The target is an HTH iclR-type domain-containing protein from Marinobacter, and the sequence shown may be a single domain of it.

Target sequence: MSKSEATSPNRVVGTINAVVEIGFDGCSIDEIAKHAGITYHSARRALEALEAAGWVEELKQEGSNQRLWRPGKKVLGVSFAYQRHCLNRIHSIENEYTEVSGKRVKDEI

Starting minibinder: SSRLSIRARIFLPIYLGIAKELPFSEKQKKQFLRASSENLRRIGGESPAVEEAIEEIRRELFQ

In silico complex, binder last:
Amino acid sequence: MSKSEATSPNRVVGTINAVVEIGFDGCSIDEIAKHAGITYHSARRALEALEAAGWVEELKQEGSNQRLWRPGKKVLGVSFAYQRHCLNRIHSIENEYTEVSGKRVKDEI
Amino acid sequence: SSRLSIRARIFLPIYLGIAKELPFSEKQKKQFLRASSENLRRIGGESPAVEEAIEEIRRELFQ
């Protein structure tokens, strides 16, 4: 396997998985590395690549010098957009059913 | 196809965005596809919806 220190795909996947799964309120590089099964330096390099593209961000806490990481705005934005799209589609289907049948979907339980 | 698990629905758009934006070599694109596919199958099971999601990632990587 070619070693690309900044962009190793297995480390990128492992790192973003960890940040999304355990990092909502912030997680350390050590926690990410442990969760992903990779070295500290690999996690740091993957975080730098992901941060540059906006997929993770460093969280600064008042009174703490700990470097914590959380999902970046792109993760939250894409997830919210997808969720909203799905909810809109569900509502559209329910409205069509109600227009044809005169019944609400929730009443058909 | 409409039955992706909640976890798979969260990760698919993330993997698509990363595939689009990170500068992978051709070898790395294959590695990323393998790693992302493995995770989607693990969390979503083997289903037509998961395989369709993997195909979307493949198309993004190898346009």

All structures and changes in binding described here are computational predictions, and none has been checked by experiment.

## Step 1: F24W

F24W ranks better than the starting design. Binder position 24 lies in the loop between helices 1 and 2, where phenylalanine rests against the target's P9. Tryptophan keeps that contact and also reaches target V12, although the binder's L22 loses its own contact with V12. The larger ring may simply cover this nonpolar patch more fully. This variant becomes the parent sequence, the best design so far, against which the next step is compared.

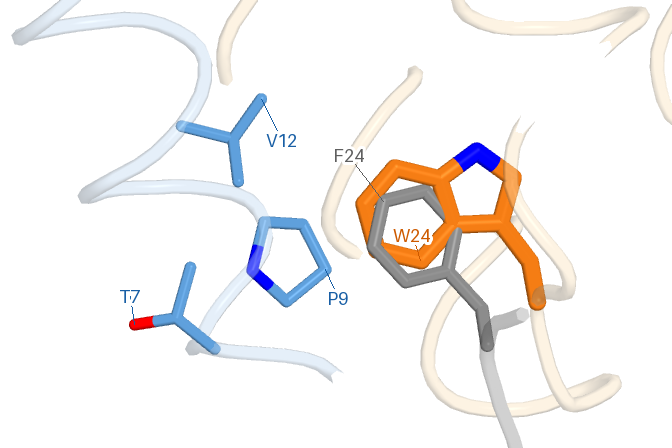
F24W beside target T7, P9 and V12, with the old side chain in gray, the new one in orange and target residues in blue. Here and below, any dashes link polar atoms that lie close in one sampled model; the discussion ignores those that don't recur across predictions.

## Step 2: I18K

I18K is predicted to be strongly deleterious. In the parent sequence, I18 projects from binder helix 1 into a hydrophobic patch formed by the target's I16, L50 and W55. With lysine there, no reliable bound structure emerges. Burying a charged amine among these side chains would strip it of water without offering a counter-charge, which is the likely problem. I18 stays.

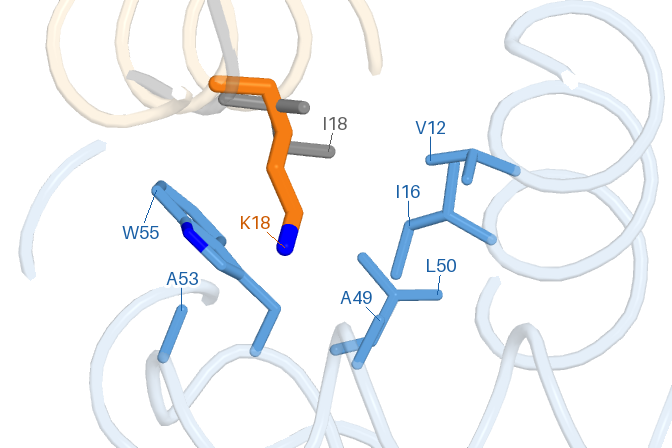
I18K overlaid on the parent's pose, near target I16, L50 and W55.

## Step 3: G17S + Q28H

Predicted binding is much weaker with G17S + Q28H. The binder's G17, in helix 1, only grazes target W55, while Q28, in helix 2, lies against target P9. The variant cannot be placed on the target with confidence, so there are no new contacts to inspect. Serine might crowd a close approach that glycine allows, or the histidine ring might fit poorly beside P9. The two effects cannot be separated, and both substitutions are dropped.

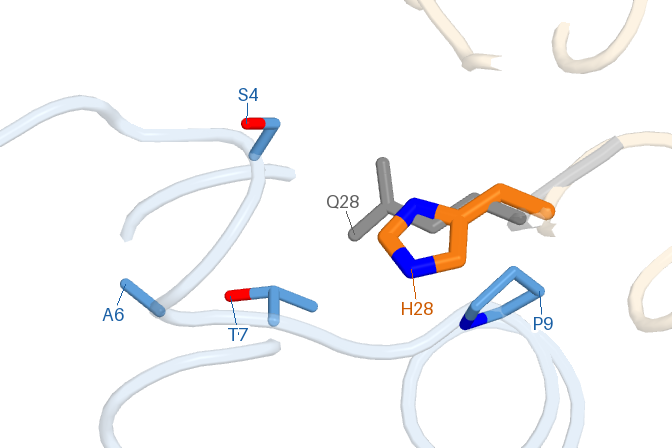
Q28H with target S4, A6, T7 and P9.

## Step 4: R9L + E21D

R9L + E21D is expected to enhance affinity. Both positions are in binder helix 1. Arginine at 9 makes only marginal contact with target Y82, whereas leucine settles against it, a natural pairing of an aliphatic side chain with an aromatic ring.

At binder position 21, aspartate retains glutamate's hydrogen bond and packing with target W55, along with the salt bridge to target K74. The shorter side chain gives up only the packing against K74. Elsewhere, the binder's L22 regains contact with target V12. Better packing at 9 and a less flexible acid at 21 are both plausible contributions, but neither is tested alone. Both enter the parent sequence.

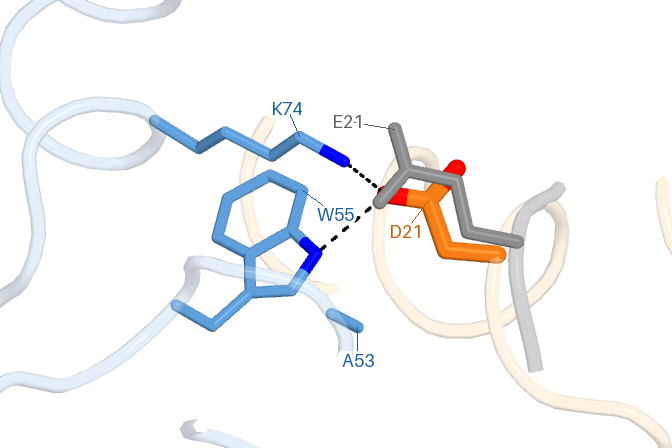
E21D with target A53, W55 and K74.

## Step 5: R34L

R34L is predicted to be neutral. Position 34 is in binder helix 2, and neither arginine nor leucine makes a lasting contact with the target from there. That probably explains why even a swap from charged to hydrophobic has so little effect. The parent sequence keeps R34.

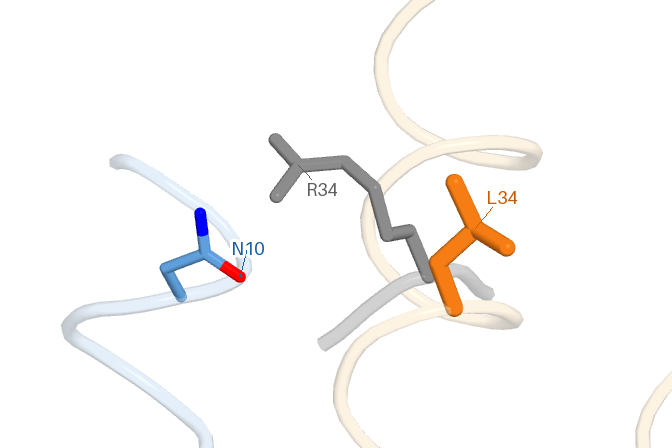
R34L and target N10.

## Step 6: D21A

D21A ranks far worse than the parent sequence. The binder's aspartate hydrogen-bonds to and packs against target W55, and it forms a salt bridge with target K74. Alanine can make neither polar interaction and merely brushes the target's A53 and W55. Since this is a lone substitution, it is good evidence that the side chain matters, most likely because one carboxylate serves both the indole NH and the lysine's positive charge. D21 is retained.

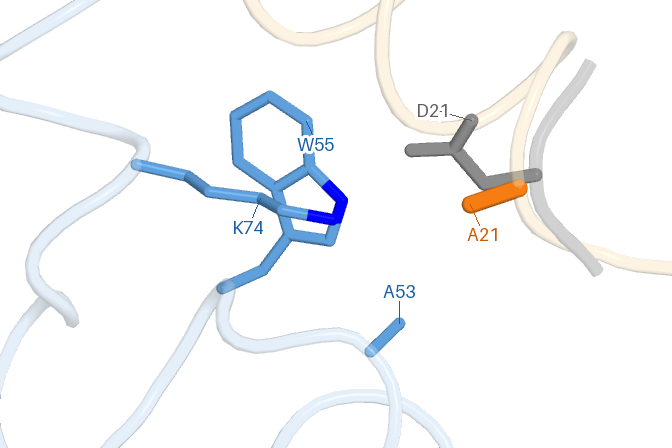
D21A beside target A53, W55 and K74.

## Step 7: Q28F

Q28F is expected to reduce affinity sharply. Phenylalanine at this position in binder helix 2 lies against target P9, just as glutamine does, so the contacts do not explain the loss. Perhaps a rigid, bulky ring suits the nearby backbone less well than a flexible polar side chain. Q28 stays, and its earlier replacement by histidine now looks somewhat more suspect.

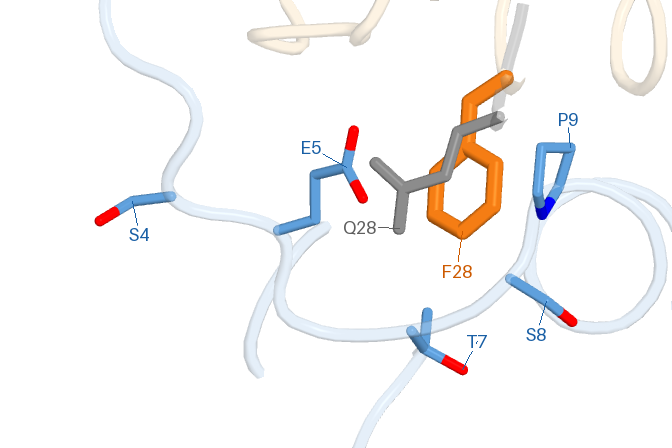
Q28F near target S4, E5, T7, S8 and P9.

## Step 8: G17V + L22D

G17V + L22D makes predicted binding far weaker. In the parent sequence, G17 sits at the edge of target W55, and the loop residue L22 contacts target V12. The variant yields no trustworthy pose. Valine adds a branched side chain where there may be little room, and aspartate puts a charge against a nonpolar surface. Either could be enough. Both variants that replace G17 have fared badly, but each carries a second substitution, so a need for glycine is unproven. Neither change is kept.

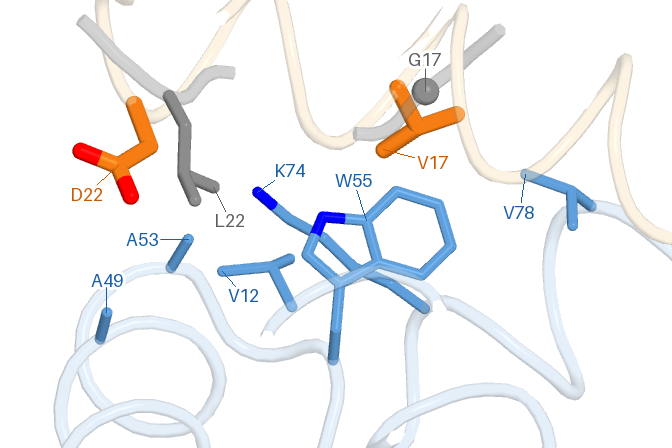
G17V + L22D overlaid on the parent's pose, with target V12, A49, A53, W55, K74 and V78.

## Step 9: I18N + D21Q

I18N + D21Q is predicted to be highly deleterious, and the binder no longer adopts a dependable pose. Asparagine puts a small polar amide where binder I18 meets the target's I16, L50 and W55. Glutamine could in principle still hydrogen-bond to target W55, but it lacks the charge for D21's salt bridge with target K74. Both binder positions have already proved sensitive on their own, so either or both may be responsible. The parent sequence is unchanged.

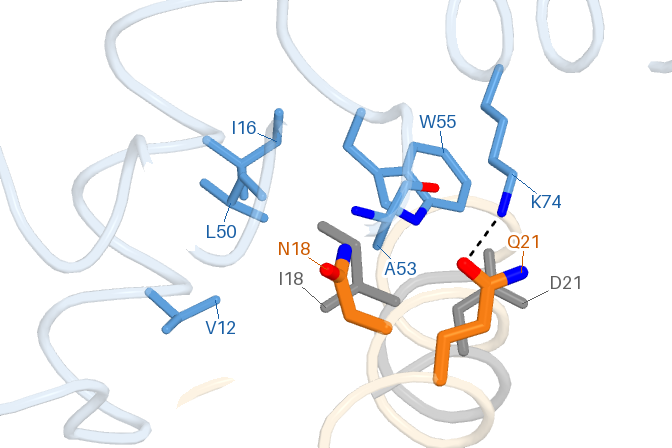
I18N + D21Q among target V12, I16, L50, A53, W55 and K74.

## Step 10: I18F + N39S

With I18F + N39S, the design ranks about the same. Phenylalanine at binder position 18 keeps isoleucine's contacts with target I16, L50 and W55 and extends to V12, while the binder's L22 loses its hold on V12. In helix 2, serine preserves the hydrogen bond that N39 makes to target N17.

Each substitution conserves the relevant chemistry, and the patch around binder position 18 appears to accept a larger hydrophobe. With no net gain, the pair is not carried forward.

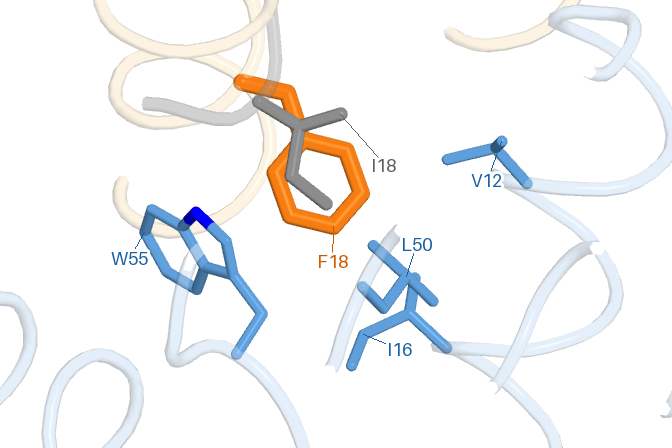
I18F against target V12, I16, L50 and W55.

## Step 11: P13K + I18K

P13K + I18K ranks far worse, with no credible bound structure. The binder's P13, in helix 1, ordinarily contacts target V78, and I18 covers the patch of target I16, L50 and W55. Both nonpolar contacts are now offered a charge. Because I18K alone already has this effect, the step says little about lysine at 13. Both substitutions are discarded.

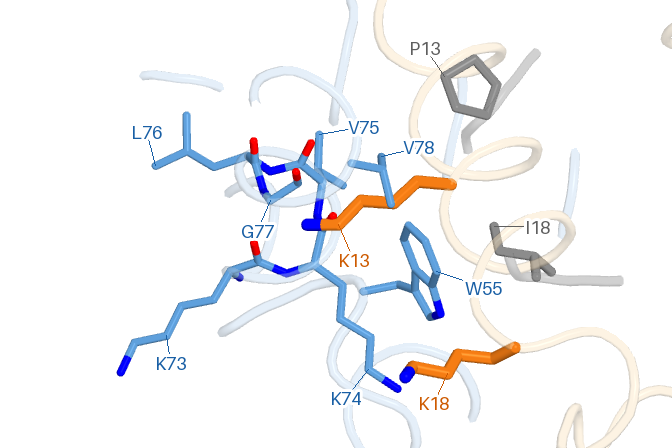
P13K + I18K overlaid on the parent's pose, near target W55, K74, V75 and V78.

## Step 12: R34K + R42M

Predicted binding is essentially unchanged by R34K + R42M. Both positions are in binder helix 2. Lysine at 34 has no persistent target contact, like the arginine it replaces. R42 only skims target E21 in this parent sequence, and methionine loses even that. Little seems to be at stake at either position, and both arginines remain.

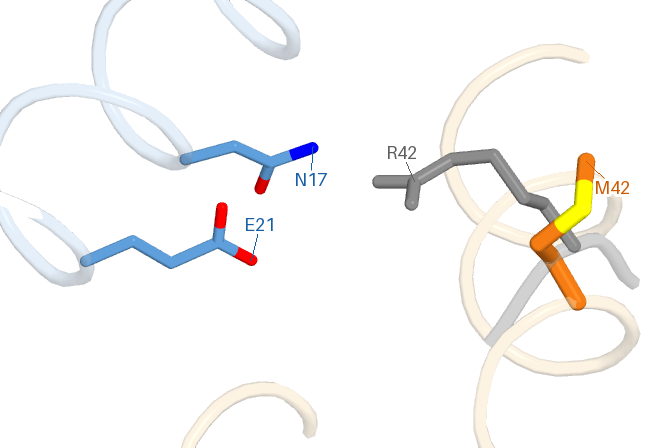
R42M with target N17 and E21.

## Step 13: R42Y

R42Y is also predicted to be neutral. Tyrosine gives up the binder's faint contact with target E21 and finds no stable partner of its own. Binder I14 also loses contact with target V75, at no evident cost. As with methionine, the result suggests that position 42 contributes little in this design. The substitution is not adopted.

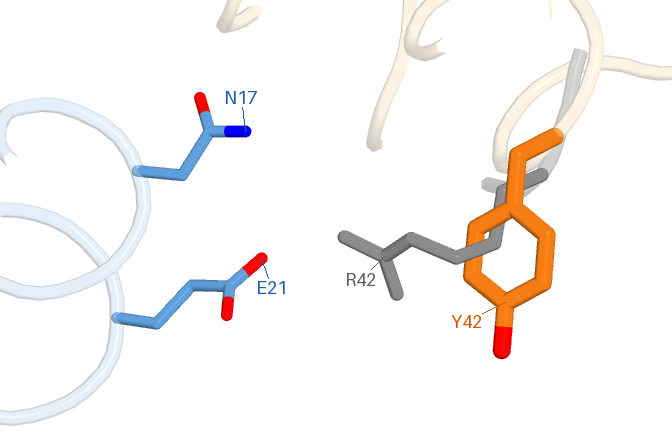
R42Y near target N17 and E21.

## Step 14: P13L + L22F

P13L + L22F is predicted to be beneficial. In binder helix 1, leucine at 13 keeps proline's contact with target V78 and adds Y82. It also restores a backbone NH, which generally favors a regular helix. In the loop, L22 contacts target V12, whereas phenylalanine lies across the target's S4, A49, L50 and A53. Small side chains such as these alanines can leave a shallow surface well suited to a flat ring.

Binder A35 loses contact with target N10, but the design improves overall. Broader nonpolar coverage is a reasonable explanation, though the credit cannot be divided between the substitutions. Both join the parent sequence.

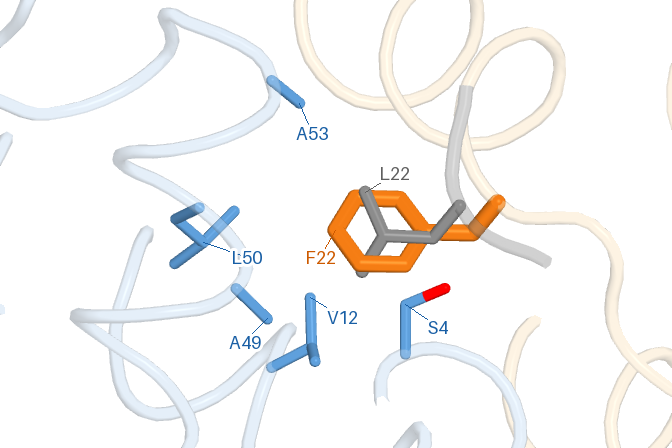
L22F with target S4, V12, A49, L50 and A53.

## Step 15: I18V + F32W

A large drop in affinity is expected for I18V + F32W. Valine at binder position 18 still touches target W55 but no longer reaches I16 or L50. Tryptophan at 32, in helix 2, keeps phenylalanine's contacts with target P9 and V13 and adds V12. Elsewhere, binder F22 loses target A53, and binder R42 loses the salt bridge it makes with target E21 in the current parent sequence.

An underfilled patch at 18 would fit the tolerance of both isoleucine and phenylalanine there. However, the bulkier W32 could also be shifting the binder. Neither substitution is kept.

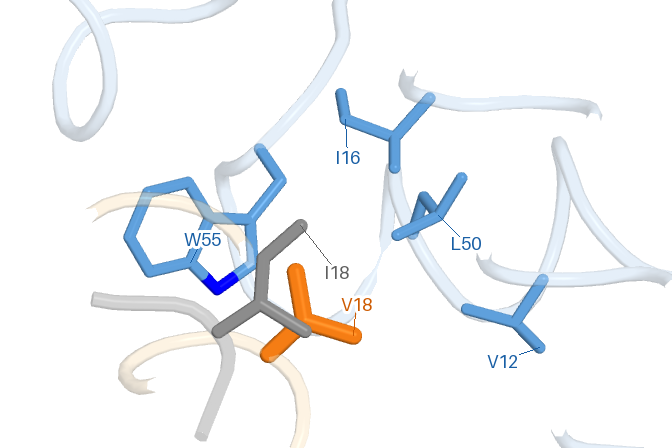
I18V beside target V12, I16, L50 and W55.

## Step 16: R7K + L9F

R7K + L9F ranks level with the parent sequence. Lysine at binder position 7, in helix 1, preserves arginine's salt bridge to target E21 and also packs against that residue. Phenylalanine at 9 keeps leucine's contact with target Y82 and reaches H85. The positive charge and the hydrophobic contact both survive, while the added contacts bring no apparent benefit. R7 and L9 stay.

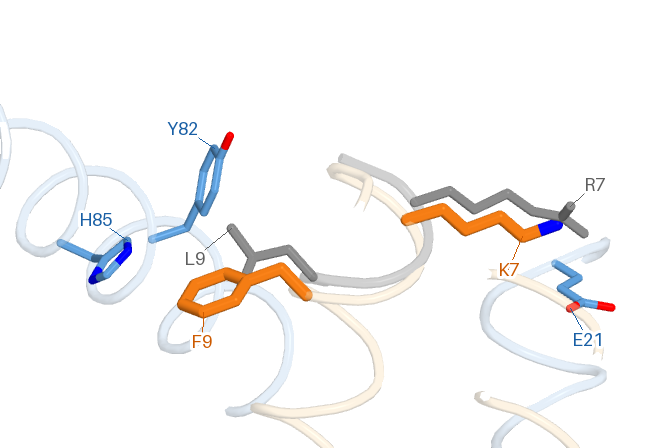
R7K + L9F with target E21, Y82 and H85.

## Step 17: L9F + D21E

L9F + D21E is expected to leave affinity about where it is. The binder's F9 again contacts target Y82 and H85. Glutamate at binder position 21 keeps the hydrogen bond to target W55 and the salt bridge to K74, and adds packing against A53 and W55. Next door, binder F22 trades target L50 and A53 for V12.

Either acid appears workable at 21. This hints that R9L mattered more in step 4, although the surrounding sequence now differs. The parent sequence stays as it is.

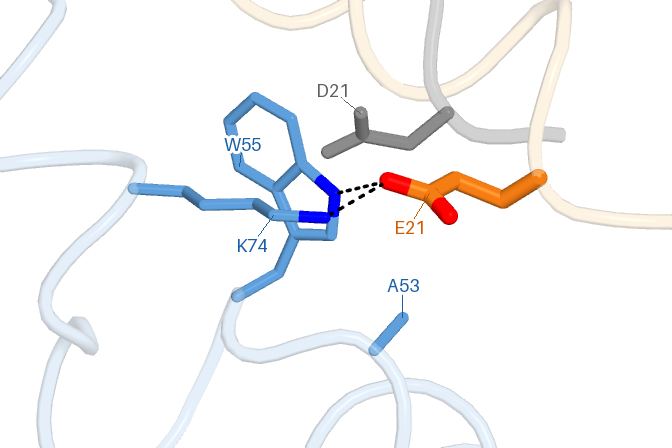
D21E beside target A53, W55 and K74.

## Step 18: I6V + L13A

I6V + L13A is predicted to be neutral. The binder's I6, in helix 1, has only a glancing contact with target Y82, and valine has no consistent contact at all. Alanine at 13 still touches target V78 but loses Y82. Leucine's extra reach therefore seems dispensable, which suggests that the gain in step 14 comes from F22, from removing the proline, or from both. These substitutions are not carried forward.

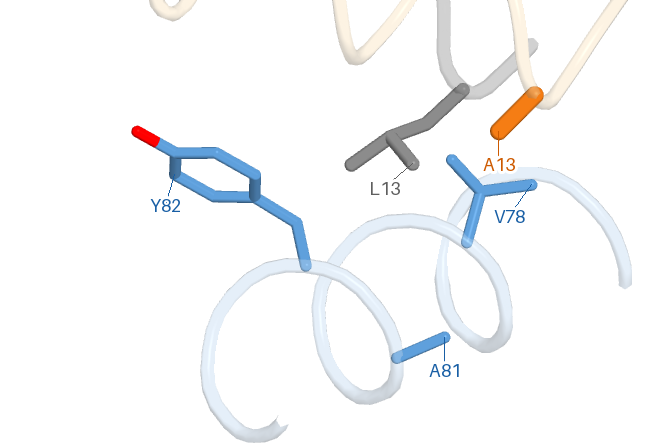
L13A with target V78, A81 and Y82.

## Step 19: W24F + Q28E

Predicted binding is about the same with W24F + Q28E. In the current parent sequence, binder W24 hydrogen-bonds to the backbone of target T7 and packs against P9 and V12, while Q28 hydrogen-bonds to the backbone of target E5 and contacts P9. F24 and E28 each retain only the P9 contact, and binder A35 regains target N10.

The contacts do not readily explain why these losses cost so little, given the gain from F24W in step 1. Tryptophan's advantage may depend on its neighbors, which now include F22, or Q28E may offset its removal. The parent sequence is retained.

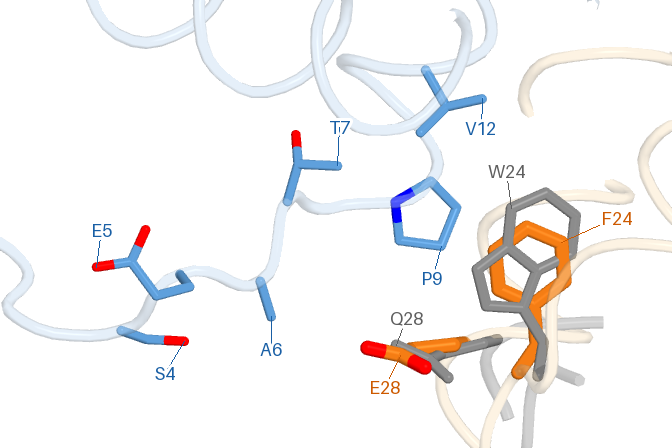
W24F + Q28E near target E5, T7, P9 and V12.

## What the predictions favor

The best design is the one from step 14, carrying R9L + P13L + E21D + L22F + F24W. It ranks far better than the starting design, and its interface is predicted with confidence.

Final sequence: SSRLSIRALIFLLIYLGIAKDFPWSEKQKKQFLRASSENLRRIGGESPAVEEAIEEIRRELFQ

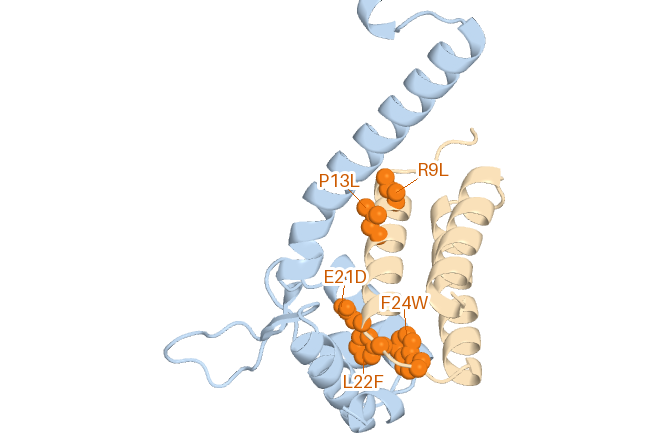
The final complex, with the target in pale blue, the binder in pale orange and side chains that differ from the start as orange spheres.

The clearest preferences are at binder positions 18 and 21. Position 18 favors a hydrophobe large enough to span target I16, L50 and W55, with isoleucine or phenylalanine both fitting. Position 21 favors aspartate or glutamate, which can hydrogen-bond to target W55 while pairing with K74.

Around this center, the predictions favor broad nonpolar coverage. Leucine or phenylalanine at binder position 9 meets target Y82, and leucine or alanine at 13 meets target V78. In the binder loop, F22 covers target A49, L50 and A53, while an aromatic at 24 rests on target P9, with tryptophan preferred in the one isolated comparison. Binder position 7 accepts arginine or lysine opposite target E21, position 28 accepts glutamine or glutamate, and position 39 accepts asparagine or serine as a hydrogen-bond partner for target N17. Binder positions 6, 34 and 42 seem tolerant of the changes tried.

Several other binder residues line the modelled interface but are never varied alone. F11 contacts target N17, V20 and E21; I14 contacts target V20, W55 and V75; Y15 packs against target V13 and hydrogen-bonds to N17; and Q31, F32 and A35 cover the target's P9 and V13 between them.

The predictions argue most directly against lysine at binder position 18, alanine at 21 and phenylalanine at 28. Paired substitutions also give reason for caution about a polar or smaller residue at 18, an uncharged amide at 21, any side chain at 17, aspartate at 22, histidine at 28 and tryptophan at 32, though their individual effects remain unresolved.